# Editing a minibinder against a Saezia sanguinis protein

The target is a lipocalin-like domain-containing protein from Saezia sanguinis.

Target sequence: MEKSGRVCQVGCQVKKVWIWIALLMAAIPALAQDAGSRNTASLVEGHWAMAGELIGMPQGESYQLTDIAAMRFSGRMRGEFLYGNQVRFEPDLTFRSYYAAPCGNDCFPSTQGRYEMVDARHIRLHLLRMEQHGMCGNYSKTVDVALGTYRVEETGDGLRLLRVPE

Starting binder: MTAEELFAAFRGSDELFEVYMEMSGGRIAEIERRYRESGDPDAMTEAEREAYEQYKRYKRYYDRRRRQQ

Modelled complex:
């Protein structure tokens, strides 16, 4: 009996670039963050574990996002490296959702696009690219798909994005 | 949930659905290849089995739509 998976360490090493940009101005966080009106540091900005499909994959009615801190004891973390489906919402209003694994003998899909805070509790998602690489072959396609507006709901360990009409 | 209902989740976008099917096809083919090479009757994880079954539902609907177009 032969194991189908390959063990690979080299392709999964990543230098830690999460060394914070320690802005001294962040030591004086904005003196007042207006609750409910703040759009400069959106609730979704950051790096999240995803429980289900990537953004733009077959079921986009809801996305469950889990804070990385809550993942430390889940078995999906090795050191600072998160495995599985995950998403980054960047300050420049782009997002990338992707799958990560401990070695390169796997298939690595990803999706990319833009987001917009409609208000403090609603974002609009727009998909611009879908890609994959690895054992499933290489694929990259530019698209232009409005995914809709999502209500951002806080949960105990993260967020839920739930699609709303219009 | 029917395949038609799942297609509606792509906002009625033929472009998005077609891209999803192409990407999923490559992923599923890799899963199948690994199981053929494994010889282990339990080689497919629960997550992989779920992905495979989901793909088959979409594939049936996708193929039907393409023949009608």

Every structure and outcome here comes from computation, not from measurement.

## 1. Arg11→Phe + Val19→Arg

Binder Arg11, in a loop, hydrogen-bonds to target Tyr150 and the Leu147 backbone, close to the like-charged Arg163. Binder Val19, on helix 2, rests against target Met130, Tyr139 and Lys141.

The design is predicted to bind worse than its parent, the best design so far. No reliable pose emerges. Lost hydrogen bonds or a new positive charge near target Lys141 could be responsible.

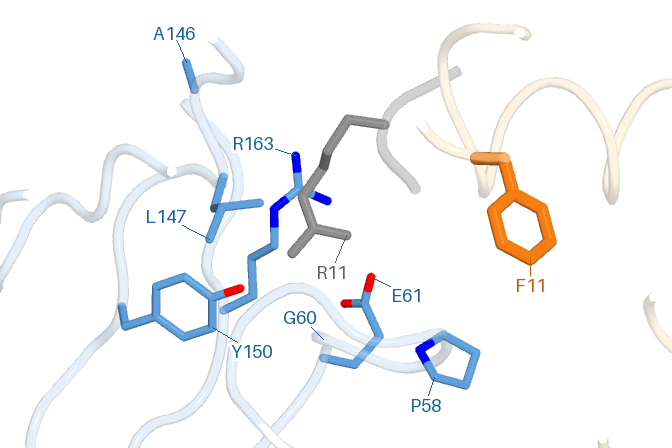
Arg11→Phe overlaid on the parent's pose, with the old side chain gray, the new one orange, and target residues including Leu147, Tyr150 and Arg163 blue. These views use one predicted model apiece and draw its polar contacts as dashes; the text follows the consensus of the predictions, so the two can differ.

## 2. Ser38→Glu + Asp40→Tyr

Neither Ser38, on the binder's helix 2, nor Asp40, in the following loop, touches the target consistently.

Predicted binding is about the same, and the parent stays. The replacements find no lasting contacts either, which probably explains why.

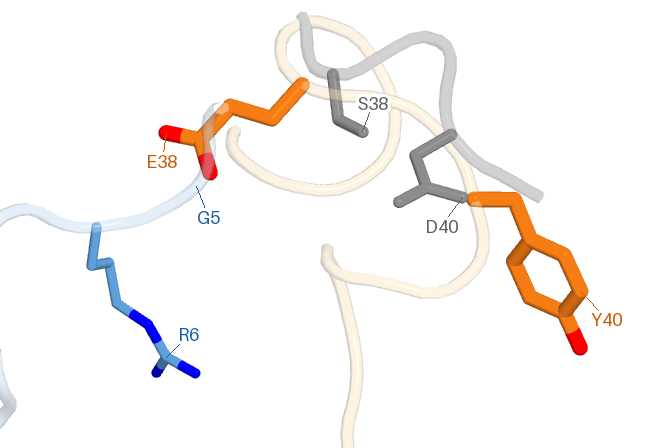
Ser38→Glu + Asp40→Tyr, with the parent overlaid on the new pose, and target Gly5 and Arg6.

## 3. Leu6→Asn + Phe10→Met

Both edits are on the binder's helix 1, where Phe10 lies against target Pro58 and Leu6 only grazes it.

This is a poorer predicted binder, with no dependable pose. Aromatic rings stack well on proline, so losing the ring may hurt, as may asparagine's weak preference for helices.

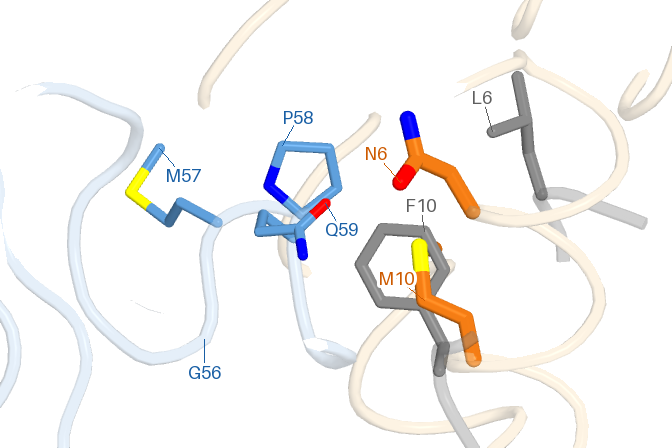
Leu6→Asn + Phe10→Met beside target Met57, Pro58 and Gln59.

## 4. Phe10→Ile + Glu37→Asp

Binder Phe10 trades the ring that meets target Pro58 for a branched side chain. Binder Glu37, on helix 2, has no regular target partner.

The pair is predicted to bind worse, and its placement is uncertain. Position 10 is the likelier cause, since it sits at the interface.

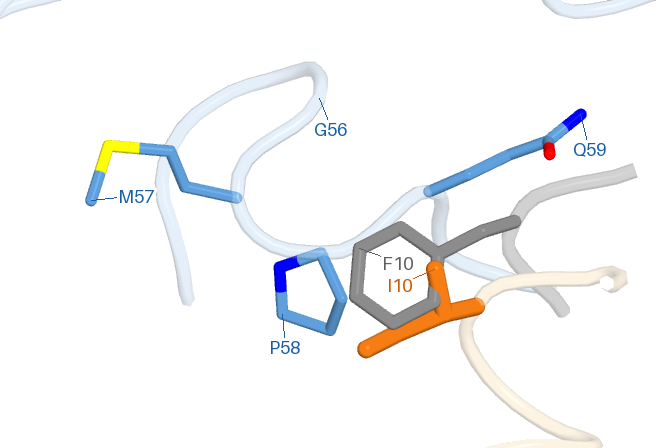
Phe10→Ile with target Gly56 through Gln59.

## 5. Met23→Arg + Glu30→Arg

On the binder's helix 2, Met23 nestles among target Met130, Gln132 and Tyr139. Binder Glu30 meets target Met135 and Cys136.

The result is a far poorer predicted binder that cannot be placed reliably. Both patches are rich in nonpolar atoms and plausibly accommodate arginine badly.

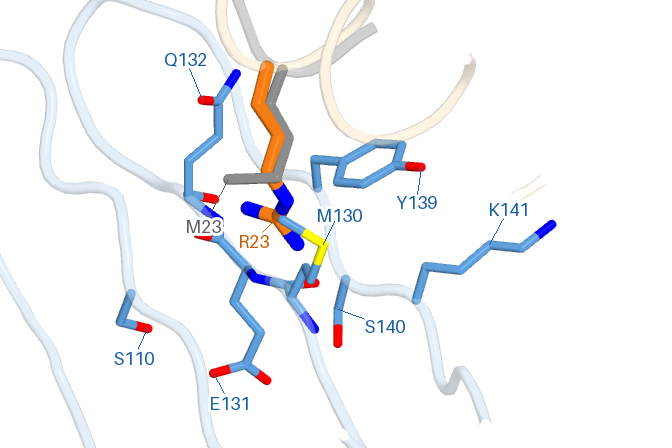
Met23→Arg overlaid on the parent's pose, with target Met130, Gln132 and Tyr139.

## 6. Ser13→Arg + Met23→Lys

Binder Ser13, in the first loop, brushes target Val145. Binder Met23 occupies the patch around target Met130 and Tyr139.

This design is predicted to bind far worse, and its pose is unresolved. Two large losses now share a positive charge at position 23, suggesting a cost for burying it, though neither isolates that edit.

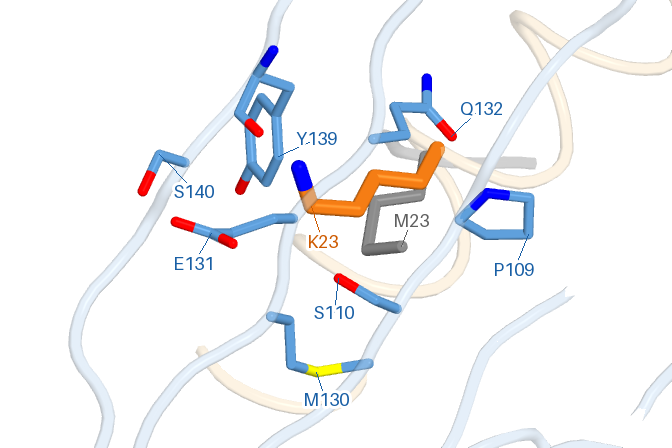
Met23→Lys overlaid on the parent's pose, with target Met130, Gln132 and Tyr139.

## 7. Phe10→Val + Glu22→Tyr

Binder Phe10 contacts target Pro58, while binder Glu22, on helix 2, leans on target Tyr139 and hydrogen-bonds to it.

Together the edits give a poorer predicted binder, without a trustworthy pose. Valine may cover the proline less well, or tyrosine may disrupt the hydrogen bond.

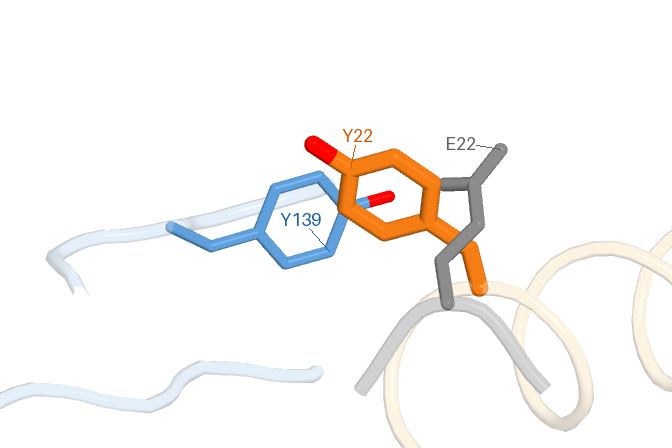
Glu22→Tyr beside target Tyr139.

## 8. Phe10→Tyr

This edit adds just a hydroxyl to the binder ring facing target Pro58.

The design is predicted to bind worse. No clear pose shows why, but an aromatic ring alone seems insufficient: the site may not tolerate a longer, polar tip.

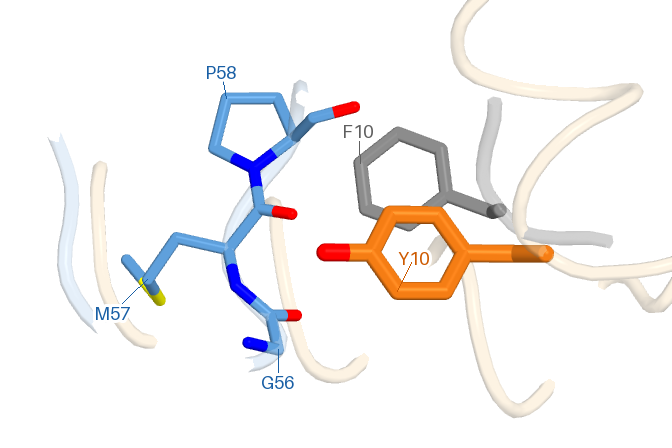
Phe10→Tyr overlaid on the parent's pose, with target Gly56, Met57 and Pro58.

## 9. Ser13→Pro

Proline replaces the binder's loop serine, which lightly touches target Val145.

It makes a poorer predicted binder, whose position on the target is unclear. Proline restricts the backbone and might distort the loop carrying binder Arg11.

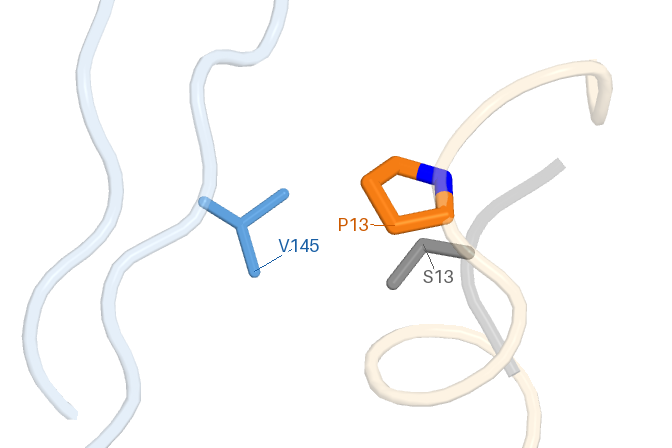
Ser13→Pro beside target Val145.

## 10. Arg11→Lys + Arg33→Glu

Binder Arg11 hydrogen-bonds to target Leu147 and Tyr150. Binder Arg33, on helix 2, only skims target Met135.

The design is predicted to bind worse and has no convincing pose. Lysine keeps the charge but may miss arginine's hydrogen bonds; the charge reversal at position 33 could also contribute.

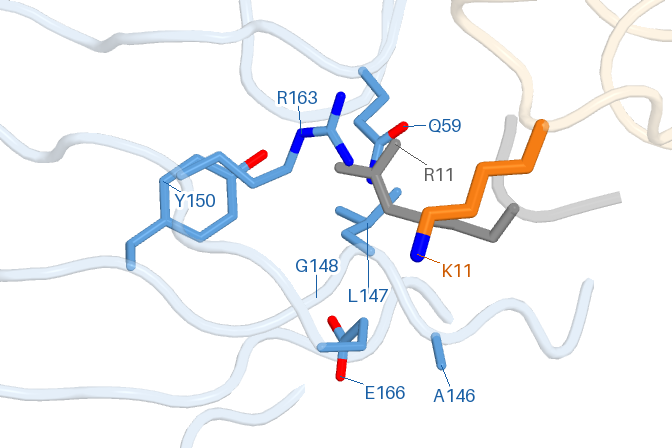
Arg11→Lys with target Leu147, Tyr150 and Arg163.

## 11. Gly26→Thr

Binder Gly26, midway along helix 2, makes only glancing contact with target Gln132 and Cys136.

This is a far better predicted binder and becomes the parent. Thr26 settles against target Gly137, and binder Ala9 reaches target Pro58, although contacts from binder Leu16, Tyr20 and Arg27 are lost. Threonine probably fills space that glycine leaves empty.

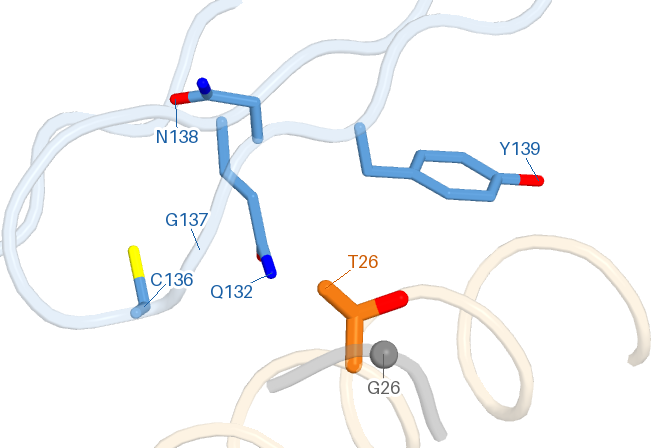
Gly26→Thr, with the previous parent overlaid on the new pose, and target Gln132, Cys136 and Gly137.

## 12. Phe10→Ile + Arg11→Phe

Binder Phe10 still rests on target Pro58. Binder Arg11 now forms a salt bridge with target Glu61 and hydrogen-bonds to the Gly60 and Leu147 backbones.

The pair is predicted to bind worse. The pose shifts, leaving both new side chains only grazing the target's Pro58–Gln59 stretch. Changing two neighboring anchors at once may leave neither able to hold on.

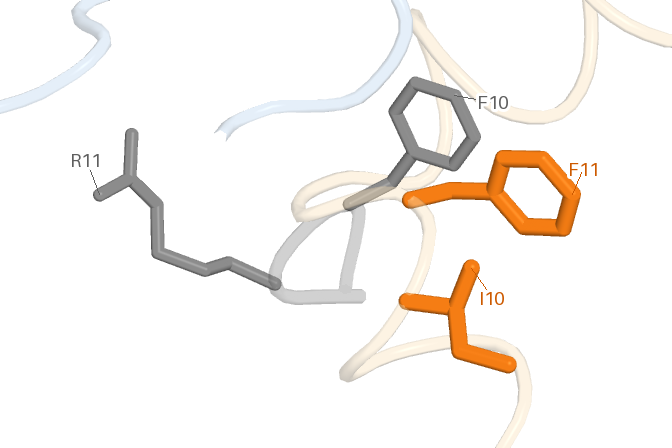
Phe10→Ile + Arg11→Phe, with the parent overlaid on the new pose.

## 13. Glu15→Gln + Glu30→Ile

On helix 2, binder Glu15 touches target Val143 and Val145 and hydrogen-bonds to the Asp144 backbone. Binder Glu30 lies against target Cys136 and Gly137.

The design is predicted to bind better, and both edits carry forward. In a shifted pose, Gln15 hydrogen-bonds to the backbone of target Thr142, Ile30 meets target Met135, and binder Tyr20 gains contact with target Met57 and Pro58. Removing a negative charge near target Asp144 may help, as may giving Met135 a nonpolar partner.

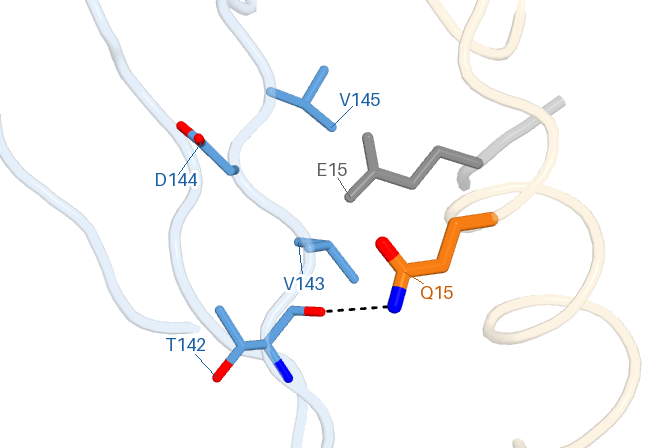
Glu15→Gln with target Thr142 through Val145.

## 14. Tyr58→Leu

Binder Tyr58, on helix 3, presses against target Pro58 and hydrogen-bonds to target Gln59.

This single edit gives a far poorer predicted binder. Leu58 makes no lasting target contact, and the pose moves. Leucine apparently cannot replace the reach of tyrosine's ring and hydroxyl.

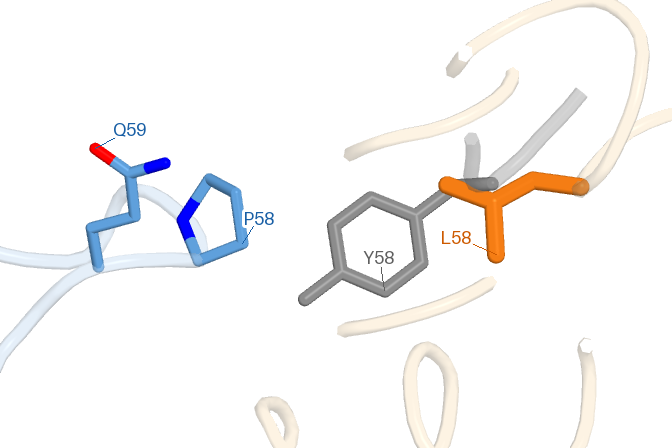
Tyr58→Leu with target Pro58 and Gln59.

## 15. Arg11→Phe + Ile28→Phe

Binder Arg11 hydrogen-bonds to target Gly60, Leu147 and Tyr150 but remains close to the positive Arg163. Binder Ile28, on helix 2, has no consistent target contact.

The design is a better predicted binder and takes over as parent. Phe11 fits among target Gly56, Gly60, Val145, Leu147 and Arg163, while Phe28 just brushes target Glu53. Binder Ala9 and Thr26 gain hydrogen bonds to the target backbone.

Broader packing and less charge repulsion are plausible reasons. However, Arg11→Phe also appears in the poorer designs 1 and 12, so any benefit seems to depend on the surrounding sequence.

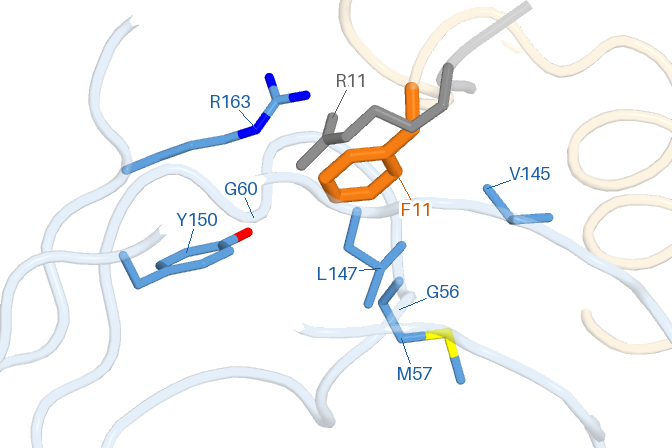
Arg11→Phe with target Gly56, Gly60, Val145, Leu147 and Arg163.

## 16. Gln15→Arg

Binder Gln15 hydrogen-bonds to the backbone of target Thr142 and touches Val143.

Predicted binding is essentially unchanged, so the parent stays. Arg15 makes the same contacts, suggesting that either long hydrogen-bond donor will serve.

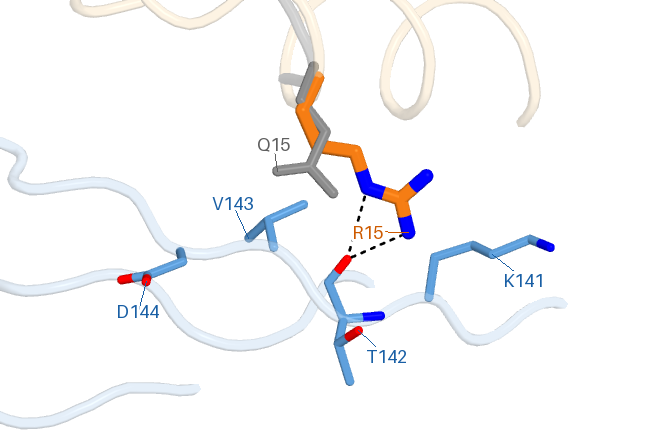
Gln15→Arg with target Thr142 and Val143.

## 17. Phe11→Tyr + Met23→Leu

Binder Phe11 sits by target Val145, Leu147 and Arg163, and binder Met23 by target Met130, Gln132 and Tyr139.

The design is predicted to bind about as well as the parent and is not kept. Tyr11 hydrogen-bonds to the backbones of target Met57 and Gly60, and Leu23 retains methionine's partners. Binder Glu22 trades target Tyr139 for a salt bridge with Lys141. Gains and losses may cancel.

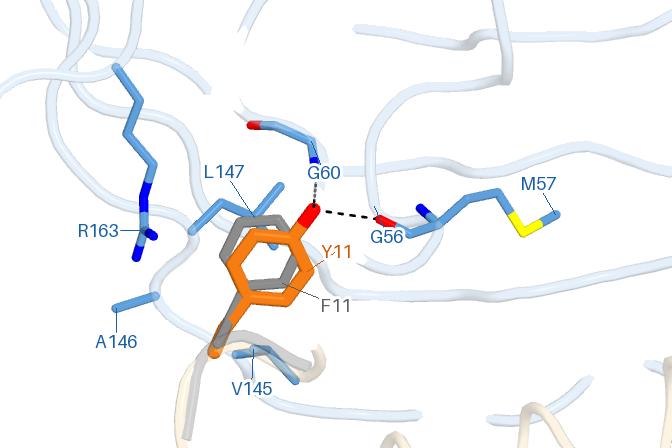
Phe11→Tyr with target Met57, Gly60, Leu147 and Arg163.

## The final design

Design 15 is the best overall and is predicted to bind far better than the start. It carries Arg11→Phe + Glu15→Gln + Gly26→Thr + Ile28→Phe + Glu30→Ile.

Final sequence: MTAEELFAAFFGSDQLFEVYMEMSGTRFAIIERRYRESGDPDAMTEAEREAYEQYKRYKRYYDRRRRQQ

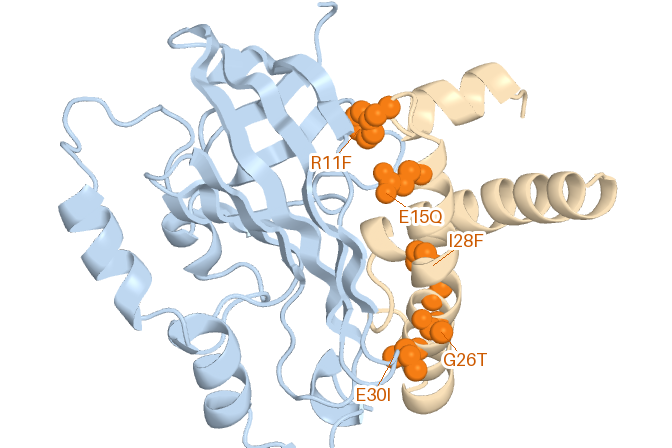
The final complex, with the target pale blue, the binder pale orange, and side chains that differ from the start as orange spheres.

## What this target wants

The predictions favor aromatic binder residues around the target's Pro58 loop: Phe10, Tyr20 and Tyr58, the last also hydrogen-bonding to target Gln59. Given suitable neighbors, phenylalanine or tyrosine at binder position 11 bridges that loop and target Val145 and Leu147.

Along helix 2, they favor nonpolar side chains at binder positions 16, 19 and 23, around target Met130, and at position 30, by target Met135. Threonine at 26, beside target Gln132 and Cys136, is the clearest single gain. Polar contacts complete the modelled interface: a long donor at 15 reaches target Thr142, and binder Arg27 and Arg34 pair with target Glu53 and Asp106, though neither arginine is tested by an edit.

The predictions argue against replacing binder Phe10, shrinking Tyr58 to leucine or putting proline at 13. Paired edits also caution against positive charge at 23, and less clearly at 19 and 30.